Shaping a minibinder against a bacterial globin

This site on a bacterial globin posed a problem of mixed chemistry. Its helices presented aromatic and aliphatic side chains, while its loops mingled greasy residues with arginines, histidines and backbone polar groups. A binder has to cover the oily surface without burying polar atoms that lack a hydrogen-bond partner.

The target sequence was: MFLIDQIDIYSKLGRHKFIELSTCFYDKVYEDTEPSFRGMFPKDKASAIQNQYEFFIQRMGGPDLYSQRKGHPALRDRHARFAITRAHAEKWLHYMREAMAEVGIPEDILPAMDEFFEDVAYFLQNVGDRKNK

The starting 90-residue minibinder was: MSKKEELKESAKEFAEELKALRDYYEDREPEAAEGLQEFIDETEEEIENGELKEKYLELYKWFADTLKSFRDSGNYDSAIVFLSIFGFIQ

Co-folded model of the target and the binder:
Amino acid sequence: MFLIDQIDIYSKLGRHKFIELSTCFYDKVYEDTEPSFRGMFPKDKASAIQNQYEFFIQRMGGPDLYSQRKGHPALRDRHARFAITRAHAEKWLHYMREAMAEVGIPEDILPAMDEFFEDVAYFLQNVGDRKNK
Amino acid sequence: MSKKEELKESAKEFAEELKALRDYYEDREPEAAEGLQEFIDETEEEIENGELKEKYLELYKWFADTLKSFRDSGNYDSAIVFLSIFGFIQ
Repeated sequence: MFLIDQIDIYSKLGRHKFIELSTCFYDKVYEDTEPSFRGMFPKDKASAIQNQYEFFIQRMGGPDLYSQRKGHPALRDRHARFAITRAHAEKWLHYMREAMAEVGIPEDILPAMDEFFEDVAYFLQNVGDRKNK
Repeated sequence: MSKKEELKESAKEFAEELKALRDYYEDREPEAAEGLQEFIDETEEEIENGELKEKYLELYKWFADTLKSFRDSGNYDSAIVFLSIFGFIQ
């Protein structure tokens, strides 16, 4: 059981805070100038933001908004690359941590969310030395 | 079931769900299928060599259950987009 499952995070943060978090995160990502990192993300920033906050809401005790939407067409119109290096995972996590700080995730919730995002970022790494963590 | 056996079983279930995704995308998005194959290979190597990390037990369970739910509903694109939330799809 994750620490995020032991706290009713959605009830404490509300929908608005999750939107702020994903917006802040993707603002940082879409300003990044490294092509190998930036190229992992779709052209449609608004869609990326919505997919993420709906999923985070659903994952953290909110309504099943992500699962209820039909058709996530991102892959049908582009060449998807499923290649997450350790450097990419660390940059993703860095931006997420900055976003959590900037939107003011409360101190009684922050460690649980940080643990979850760190574990997922390194778990999804699929290129390079994944076993180092 | 012991923790070691539970970890091994959960990692096996995760690998099987990744294989289902790889098979679906093999002719649709070959680069995605190749990345999924690397994930499968690393996971199966860790199972075989007894190198699974106990801290990932809940991740294996959660990812396997989530991917299975999307596969059961025929929503393979939702499954791969779910993985993309963490930045692997352009």

All structures and effects described here came from a structural model, so they are plausible predictions that have not been checked by experiment. Each mutant was built on the best design so far, the working design, and compared with it. Mutations always refer to the binder.

Phe14Leu + Leu59Gln was predicted to destabilize the complex. Leucine at position 14 hardly reached target Phe123, against which the phenylalanine had rested. In the binder's third helix, Gln59 kept target Phe2 and Phe123 but lost Asp119, and placed an amide between aromatic rings. Either mutation could have weakened the hydrophobic cover.

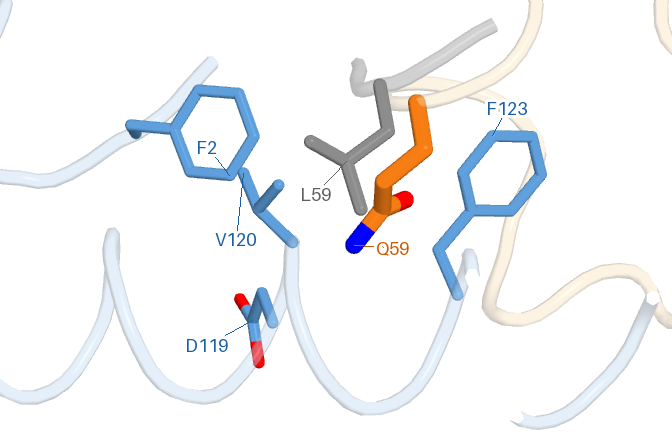
Leu59Gln near target Phe2, Asp119, Val120 and Phe123, with the old side chain gray, the new one orange and target residues blue. In every panel, a dashed line is a polar contact in that particular model; the description keeps to bonds found in a majority of the models.

Gly35Val + Asp77Glu left predicted affinity about where it was. Valine in the second helix gained packing against target Phe82, while Glu77 gave up the aspartate's salt bridge to target Arg76. A gain may have offset a loss, or neither mattered much. The starting design stayed.

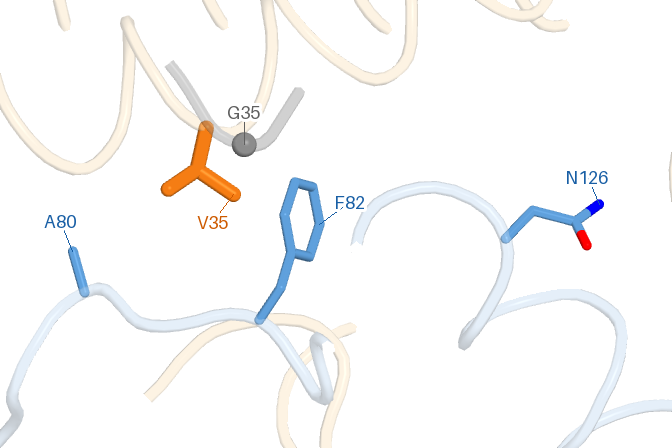
Gly35Val beside target Ala80, Phe82 and Asn126.

With Trp62Val + Phe70Trp, predicted affinity fell sharply. Binder Trp62 had spanned target Phe2, Phe55, Arg59 and Phe116, whereas valine reached only Arg59. Trp70 added contact with target Phe55 and a hydrogen bond to Ser67, so the likelier culprit was the space left empty at position 62.

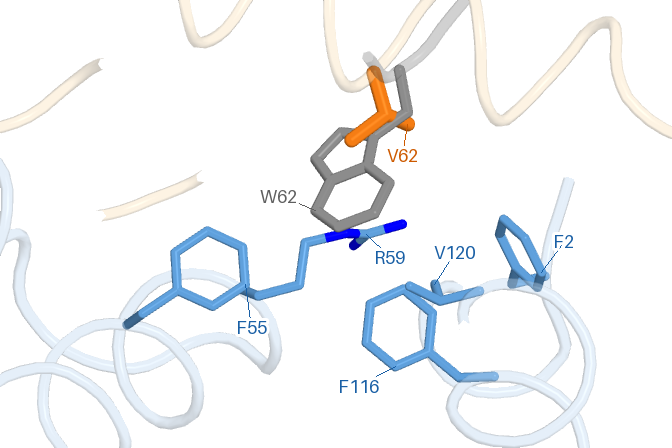
Trp62Val among target Phe2, Phe55, Arg59, Phe116 and Val120.

Ile85Met + Phe86Arg was predicted to bind more weakly. Phe86, in the binder's fourth helix, had nestled among target Phe56, Trp92, Val120 and Leu124, an unwelcoming place for a charge. The binder shifted, leaving Arg86 near the like-charged target Arg78, and Met85 lost the isoleucine's contacts with target Asn51, Gln52 and Phe56.

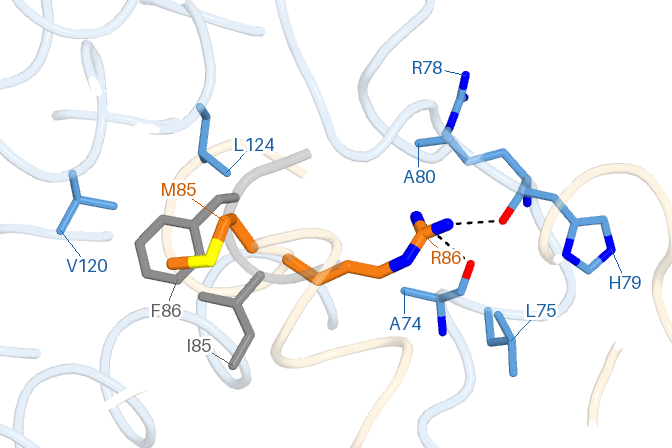
Phe86Arg and Ile85Met with target Leu75, Arg78, His79, Val120 and Leu124, the old binder overlaid on the new pose.

Glu42Thr + Trp62Phe + Asp77Glu was predicted to stabilize the complex and became the working design. Phe62 still met target Phe55, Arg59 and Phe116, suggesting that a single ring could fill the space valine could not. Thr42 kept contact with target Arg130, Glu77 again lost the Arg76 salt bridge, and binder Lys53 gained a hydrogen bond to target Asn126. These contacts did not single out a cause.

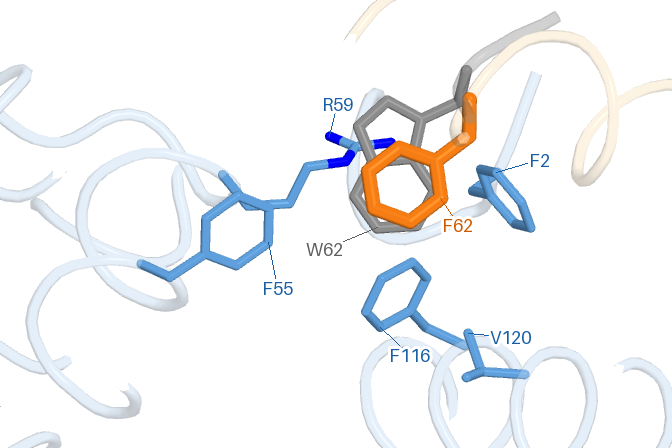
Trp62Phe with target Phe2, Phe55, Arg59, Phe116 and Val120.

Predicted affinity dropped for Leu59Val + Ile85Gln + Gln90Leu. The shorter Val59 no longer reached target Val120, and polar Gln85 lost target Asn51, Phe55 and Phe56. At the binder's C-terminus, Leu90 gave up packing on target Met40 and a backbone hydrogen bond with Arg81. Each mutation removed something, so all three were suspects.

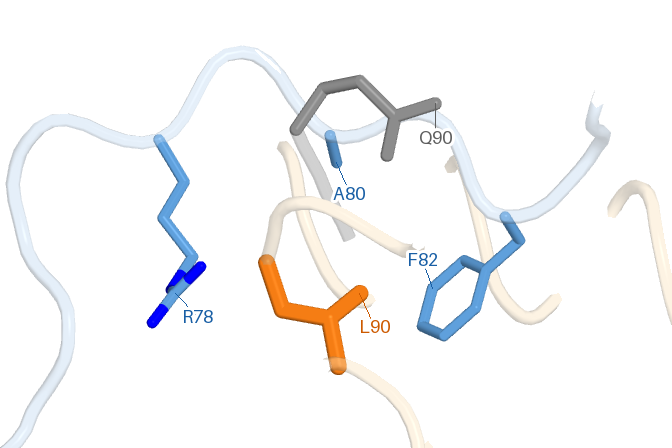
Gln90Leu near target Arg78, Ala80 and Phe82, with the old binder superimposed on the new pose.

Leu36Met + Tyr56Trp made no real difference to predicted binding and was not kept. Met36 lay against target Phe82 as leucine had. Trp56 held on to target Tyr122 and Phe123 and traded Asn126 for Asp119, but lost the tyrosine's hydrogen bond to the Tyr122 backbone. Extra bulk here appeared to be tolerated without reward.

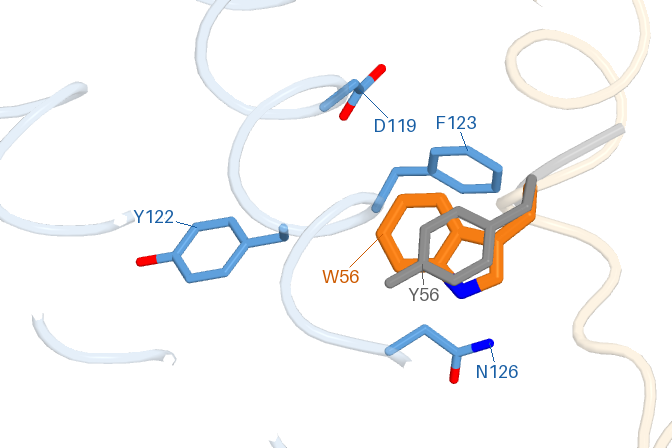
Tyr56Trp alongside target Asp119, Tyr122, Phe123 and Asn126.

Predicted affinity rose with Tyr56Ala + Ser78Gln, and both mutations were carried forward. Ala56 retained only target Phe123. Gln78, early in the fourth helix, replaced the serine's hydrogen bond to target His72 with bonds to the backbone of Tyr66 and Arg69, and nearby binder Asn75 gained bonds to the backbone of target Arg69 and Gly71. Amides suit exposed backbone because they both donate and accept hydrogen bonds. This network plausibly drove the gain, though neither mutation was tested alone.

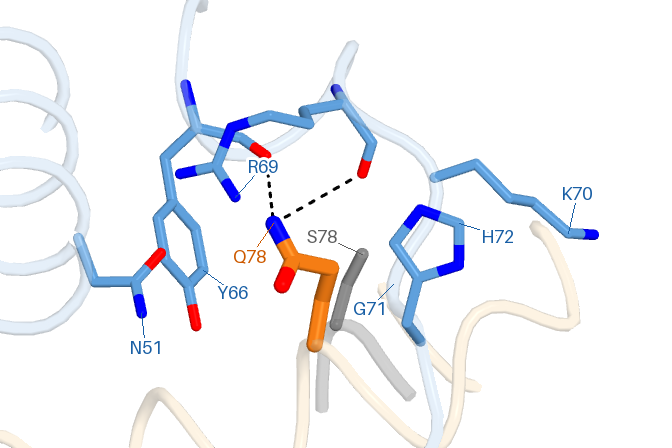
Ser78Gln with target Tyr66, Arg69, Lys70, Gly71 and His72.

Lys3Arg + Gly35Ala was predicted to bind less tightly. Position 3, in the first helix, had no lasting target contact with either side chain, and Ala35 added packing on target Phe82. Binder Glu38 lost touch with target Lys131, but the contacts offered no convincing explanation.

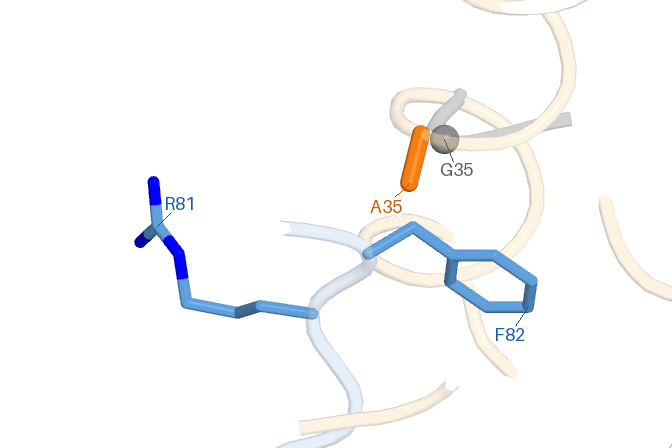
Gly35Ala next to target Arg81 and Phe82.

For Glu31Gln + Tyr60Ser + Gln78Tyr, the predicted destabilization was large. Gln31 preserved the hydrogen bond to target His79. Ser60, however, scarcely touched target Phe123, which the tyrosine had covered, and Tyr78 lost the glutamine's side-chain bonds to the backbone of target Tyr66 and Arg69. Those two losses probably accounted for the result.

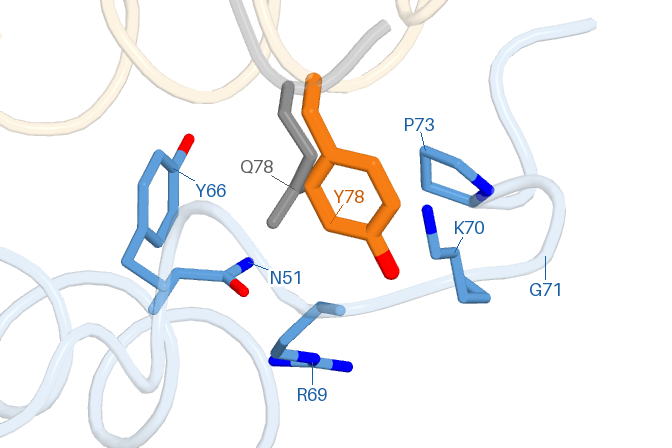
Gln78Tyr near target Tyr66, Arg69, Gly71 and Pro73.

Glu46Tyr + Glu77Ile + Val81Met was predicted to bind far more weakly. Tyr46 exchanged a salt bridge with target Arg130 for a hydrogen bond to the Asn126 backbone. Ile77 could not keep the bond that glutamate now made to the backbone of target Ala74, and Met81 left target Asn51 and Tyr66 for His72 and Arg78. Binder Asn75 also lost its bonds to the target backbone, suggesting that the larger hydrophobic pair had disturbed the polar fit along this loop.

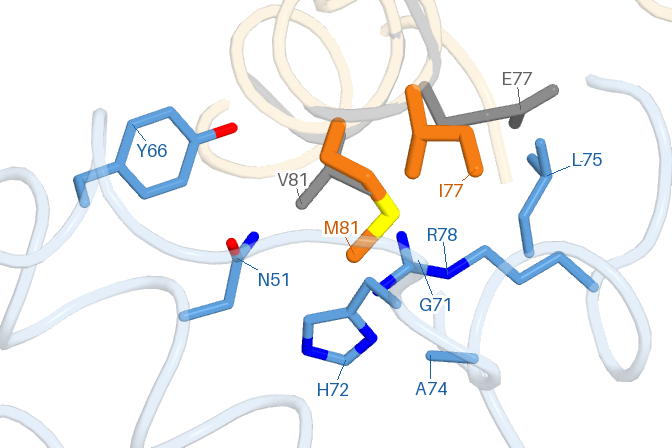
Glu77Ile and Val81Met among target Asn51, Tyr66, Gly71, His72, Ala74, Leu75 and Arg78.

Phe62Tyr + Ile80Val + Leu83Gln brought a steep fall in predicted affinity. The binder moved on the target, Tyr62 lost target Phe116, and Val80 lost target Leu75 and Phe82, although Gln83 picked up Phe82. A hydroxyl may fit poorly where both tryptophan and phenylalanine were accepted, but the shortened side chain at 80 and the new amide at 83 could also have caused the shift.

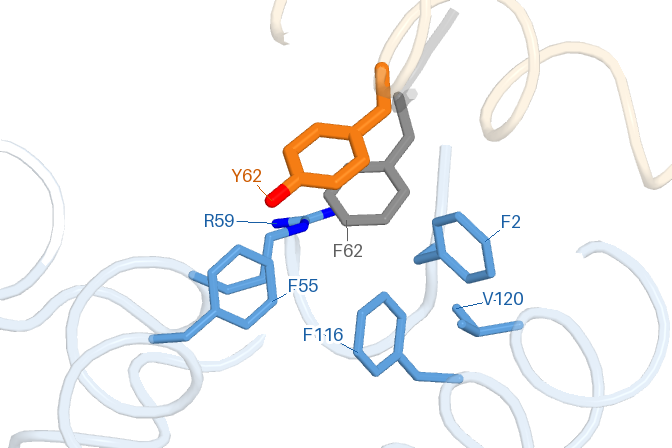
Phe62Tyr with target Phe2, Phe55, Arg59, Phe116 and Val120.

Glu38Leu + Glu58Met was predicted to bind about as well as the working design, which was retained. Leu38 lost a salt bridge to target Arg81. Met58 still lay against target Met1 and Phe2, without the hydrogen bond to the Met1 backbone. Both polar interactions seemed dispensable, perhaps because water competes well for such groups.

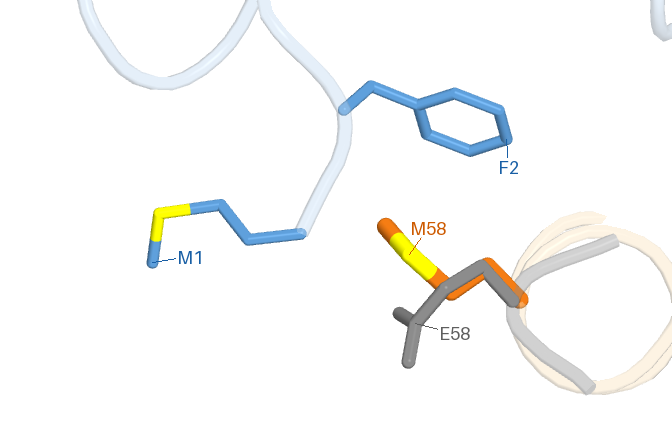
Glu58Met beside target Met1 and Phe2.

Phe14Glu + Glu58Gln + Leu83Lys was predicted to destabilize the complex severely. Gln58 kept the glutamate's contacts, but Glu14 abandoned target Phe123. Position 83 had no stable target contact before or after. Replacing two hydrophobic residues with charges may also have upset the binder's own packing, which would fit the loss of its contacts from Tyr25 and Glu29 to target Leu75.

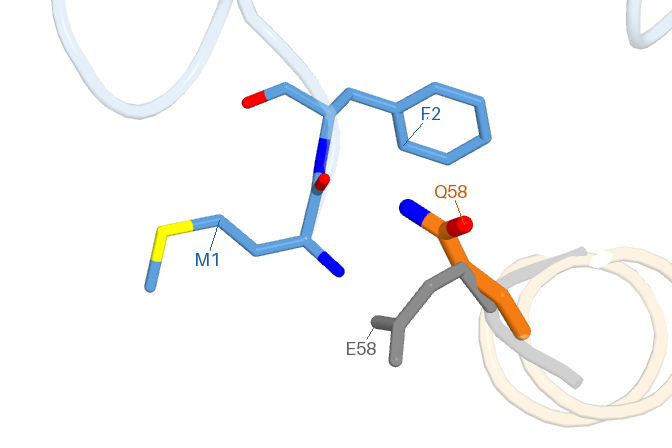
Glu58Gln next to target Met1 and Phe2.

Phe14Tyr + Leu59Phe lowered predicted affinity. Tyr14 still rested on target Phe123, but Phe59 touched only that residue, losing target Phe2, Asp119 and Val120. Neighboring binder Phe63 also came away from target Val120, Phe123 and Leu124. Together with the glutamine and valine mutants, this suggested that position 59 needed leucine's shape as well as its hydrophobicity.

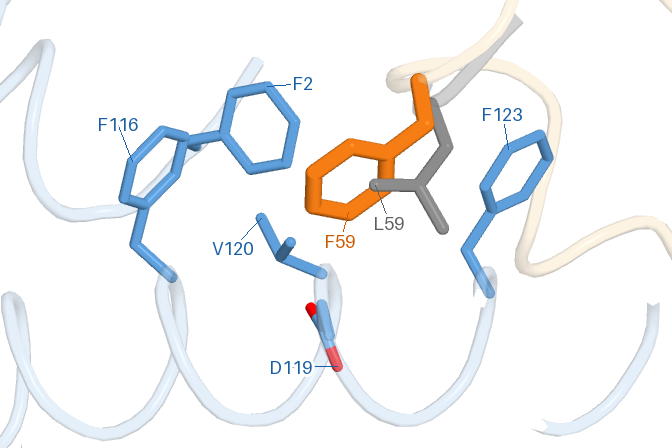
Leu59Phe among target Phe2, Phe116, Asp119, Val120 and Phe123.

Glu31Ile + Lys53Ile was predicted to weaken binding. Ile31 spread across target His79, Ala80 and Arg81, but lost the His79 hydrogen bond that glutamate and glutamine had both made. Loop residue 53 only grazed the target in either form. Binder Asn75 again lost its bonds to the target backbone, so added packing apparently failed to repay the polar losses.

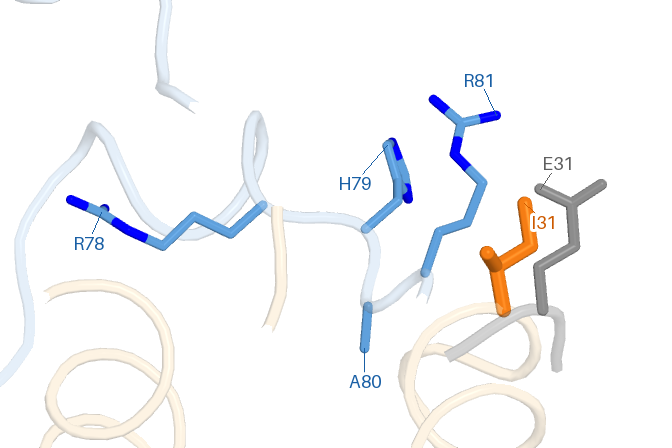
Glu31Ile near target Arg78, His79, Ala80 and Arg81.

Predicted affinity fell a long way with Leu36Phe + Ile85Val + Ile89Val. Phe36 kept contact with target Phe82. Val85 lost target Phe56 and Tyr66, along with a backbone hydrogen bond to Trp92, and Val89 lost target Leu75. Each valine was just one carbon shorter than the residue it replaced, which pointed to a closely fitted C-terminal region, though crowding by Phe36 could not be excluded.

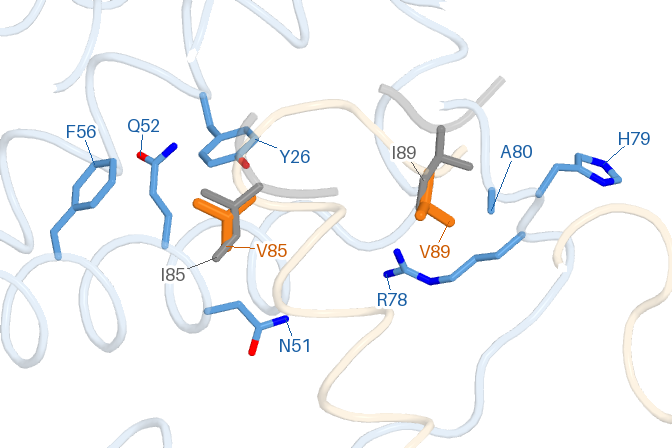
Ile85Val and Ile89Val with target Asn51, Gln52, Phe56, Arg78 and Ala80.

Glu51Gln + Ala56Met was predicted to bind more tightly and became the working design. Met56 extended from target Phe123 to Asn126 and Val127, and its flexible chain may have followed this surface better than the aromatic rings or alanine. Gln51, in a loop, lost its salt bridge to target Arg130, as did binder Glu46, which instead bonded to the backbone of target Gly128. Binder Phe39 gained target Leu124 and Arg130. The benefit could have come from the methionine, this rearrangement or both.

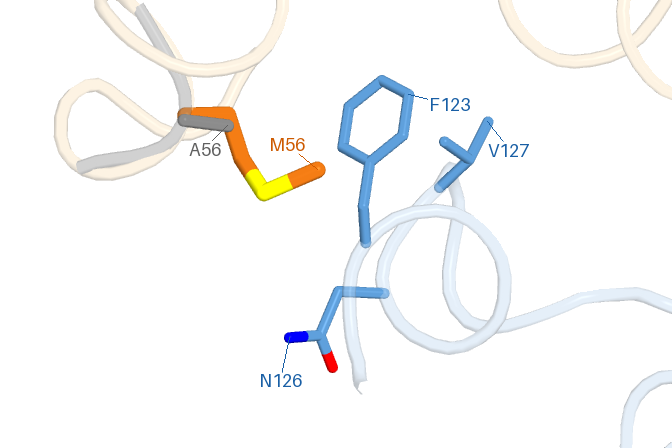
Ala56Met alongside target Phe123, Asn126 and Val127.

Glu29Val + Gly35Ile + Glu38Asp was predicted to destabilize the complex. Val29 kept target Leu75, Ile35 met Arg81 and Asp38 reached Lys131. However, binder Leu36 and Phe39 both lost target Phe82, and binder Ala32 lost its backbone hydrogen bond with target Ala80. Ile35 may have pushed the second helix away, but size alone was an incomplete explanation, since an earlier mutant with valine there had been neutral.

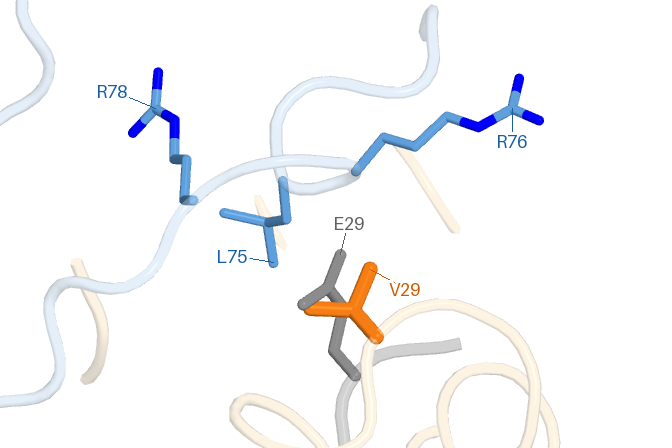
Glu29Val near target Leu75, Arg76 and Arg78.

The best design overall therefore carried Glu42Thr + Glu51Gln + Tyr56Met + Trp62Phe + Asp77Glu + Ser78Gln. It was predicted to bind much more tightly than the starting design, and its interface was modelled with confidence.

Its sequence was: MSKKEELKESAKEFAEELKALRDYYEDREPEAAEGLQEFIDTTEEEIENGQLKEKMLELYKFFADTLKSFRDSGNYEQAIVFLSIFGFIQ

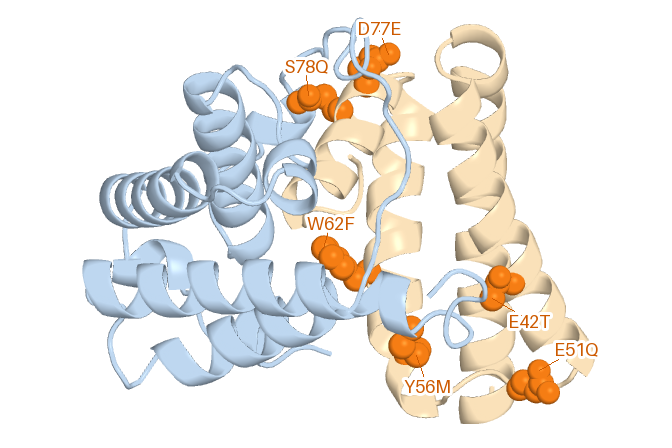
The whole final complex, with the target pale blue, the binder pale orange and side chains that differ from the start shown as orange spheres.

Taken together, the predictions favored a closely fitted hydrophobic center, although mutations always came in groups and individual preferences remained inferences. Around target Phe123, they favored binder Phe14, Leu59, Tyr60 and Phe63, with methionine at the more tolerant position 56. Position 62 suited a plain aromatic ring against target Phe55, Arg59 and Phe116. Binder Ile85 and Phe86 covered target Phe55, Phe56, Trp92 and Val120, while binder Leu36, Phe39 and Ile89 gathered around target Phe82, and binder Ile80 met target Leu75.

Along the target stretch from Tyr66 to Ala74, the predictions favored polar side chains able to bond to backbone, namely binder Asn75, Glu77 and Gln78, with a compact valine at 81. Salt bridges to target Arg76, Arg81 and Arg130 appeared expendable. The changes to avoid were putting charged or polar groups into the hydrophobic center, shortening its aliphatic side chains, enlarging Leu59, and trading hydrogen bonds to the target's loops for extra hydrophobic bulk.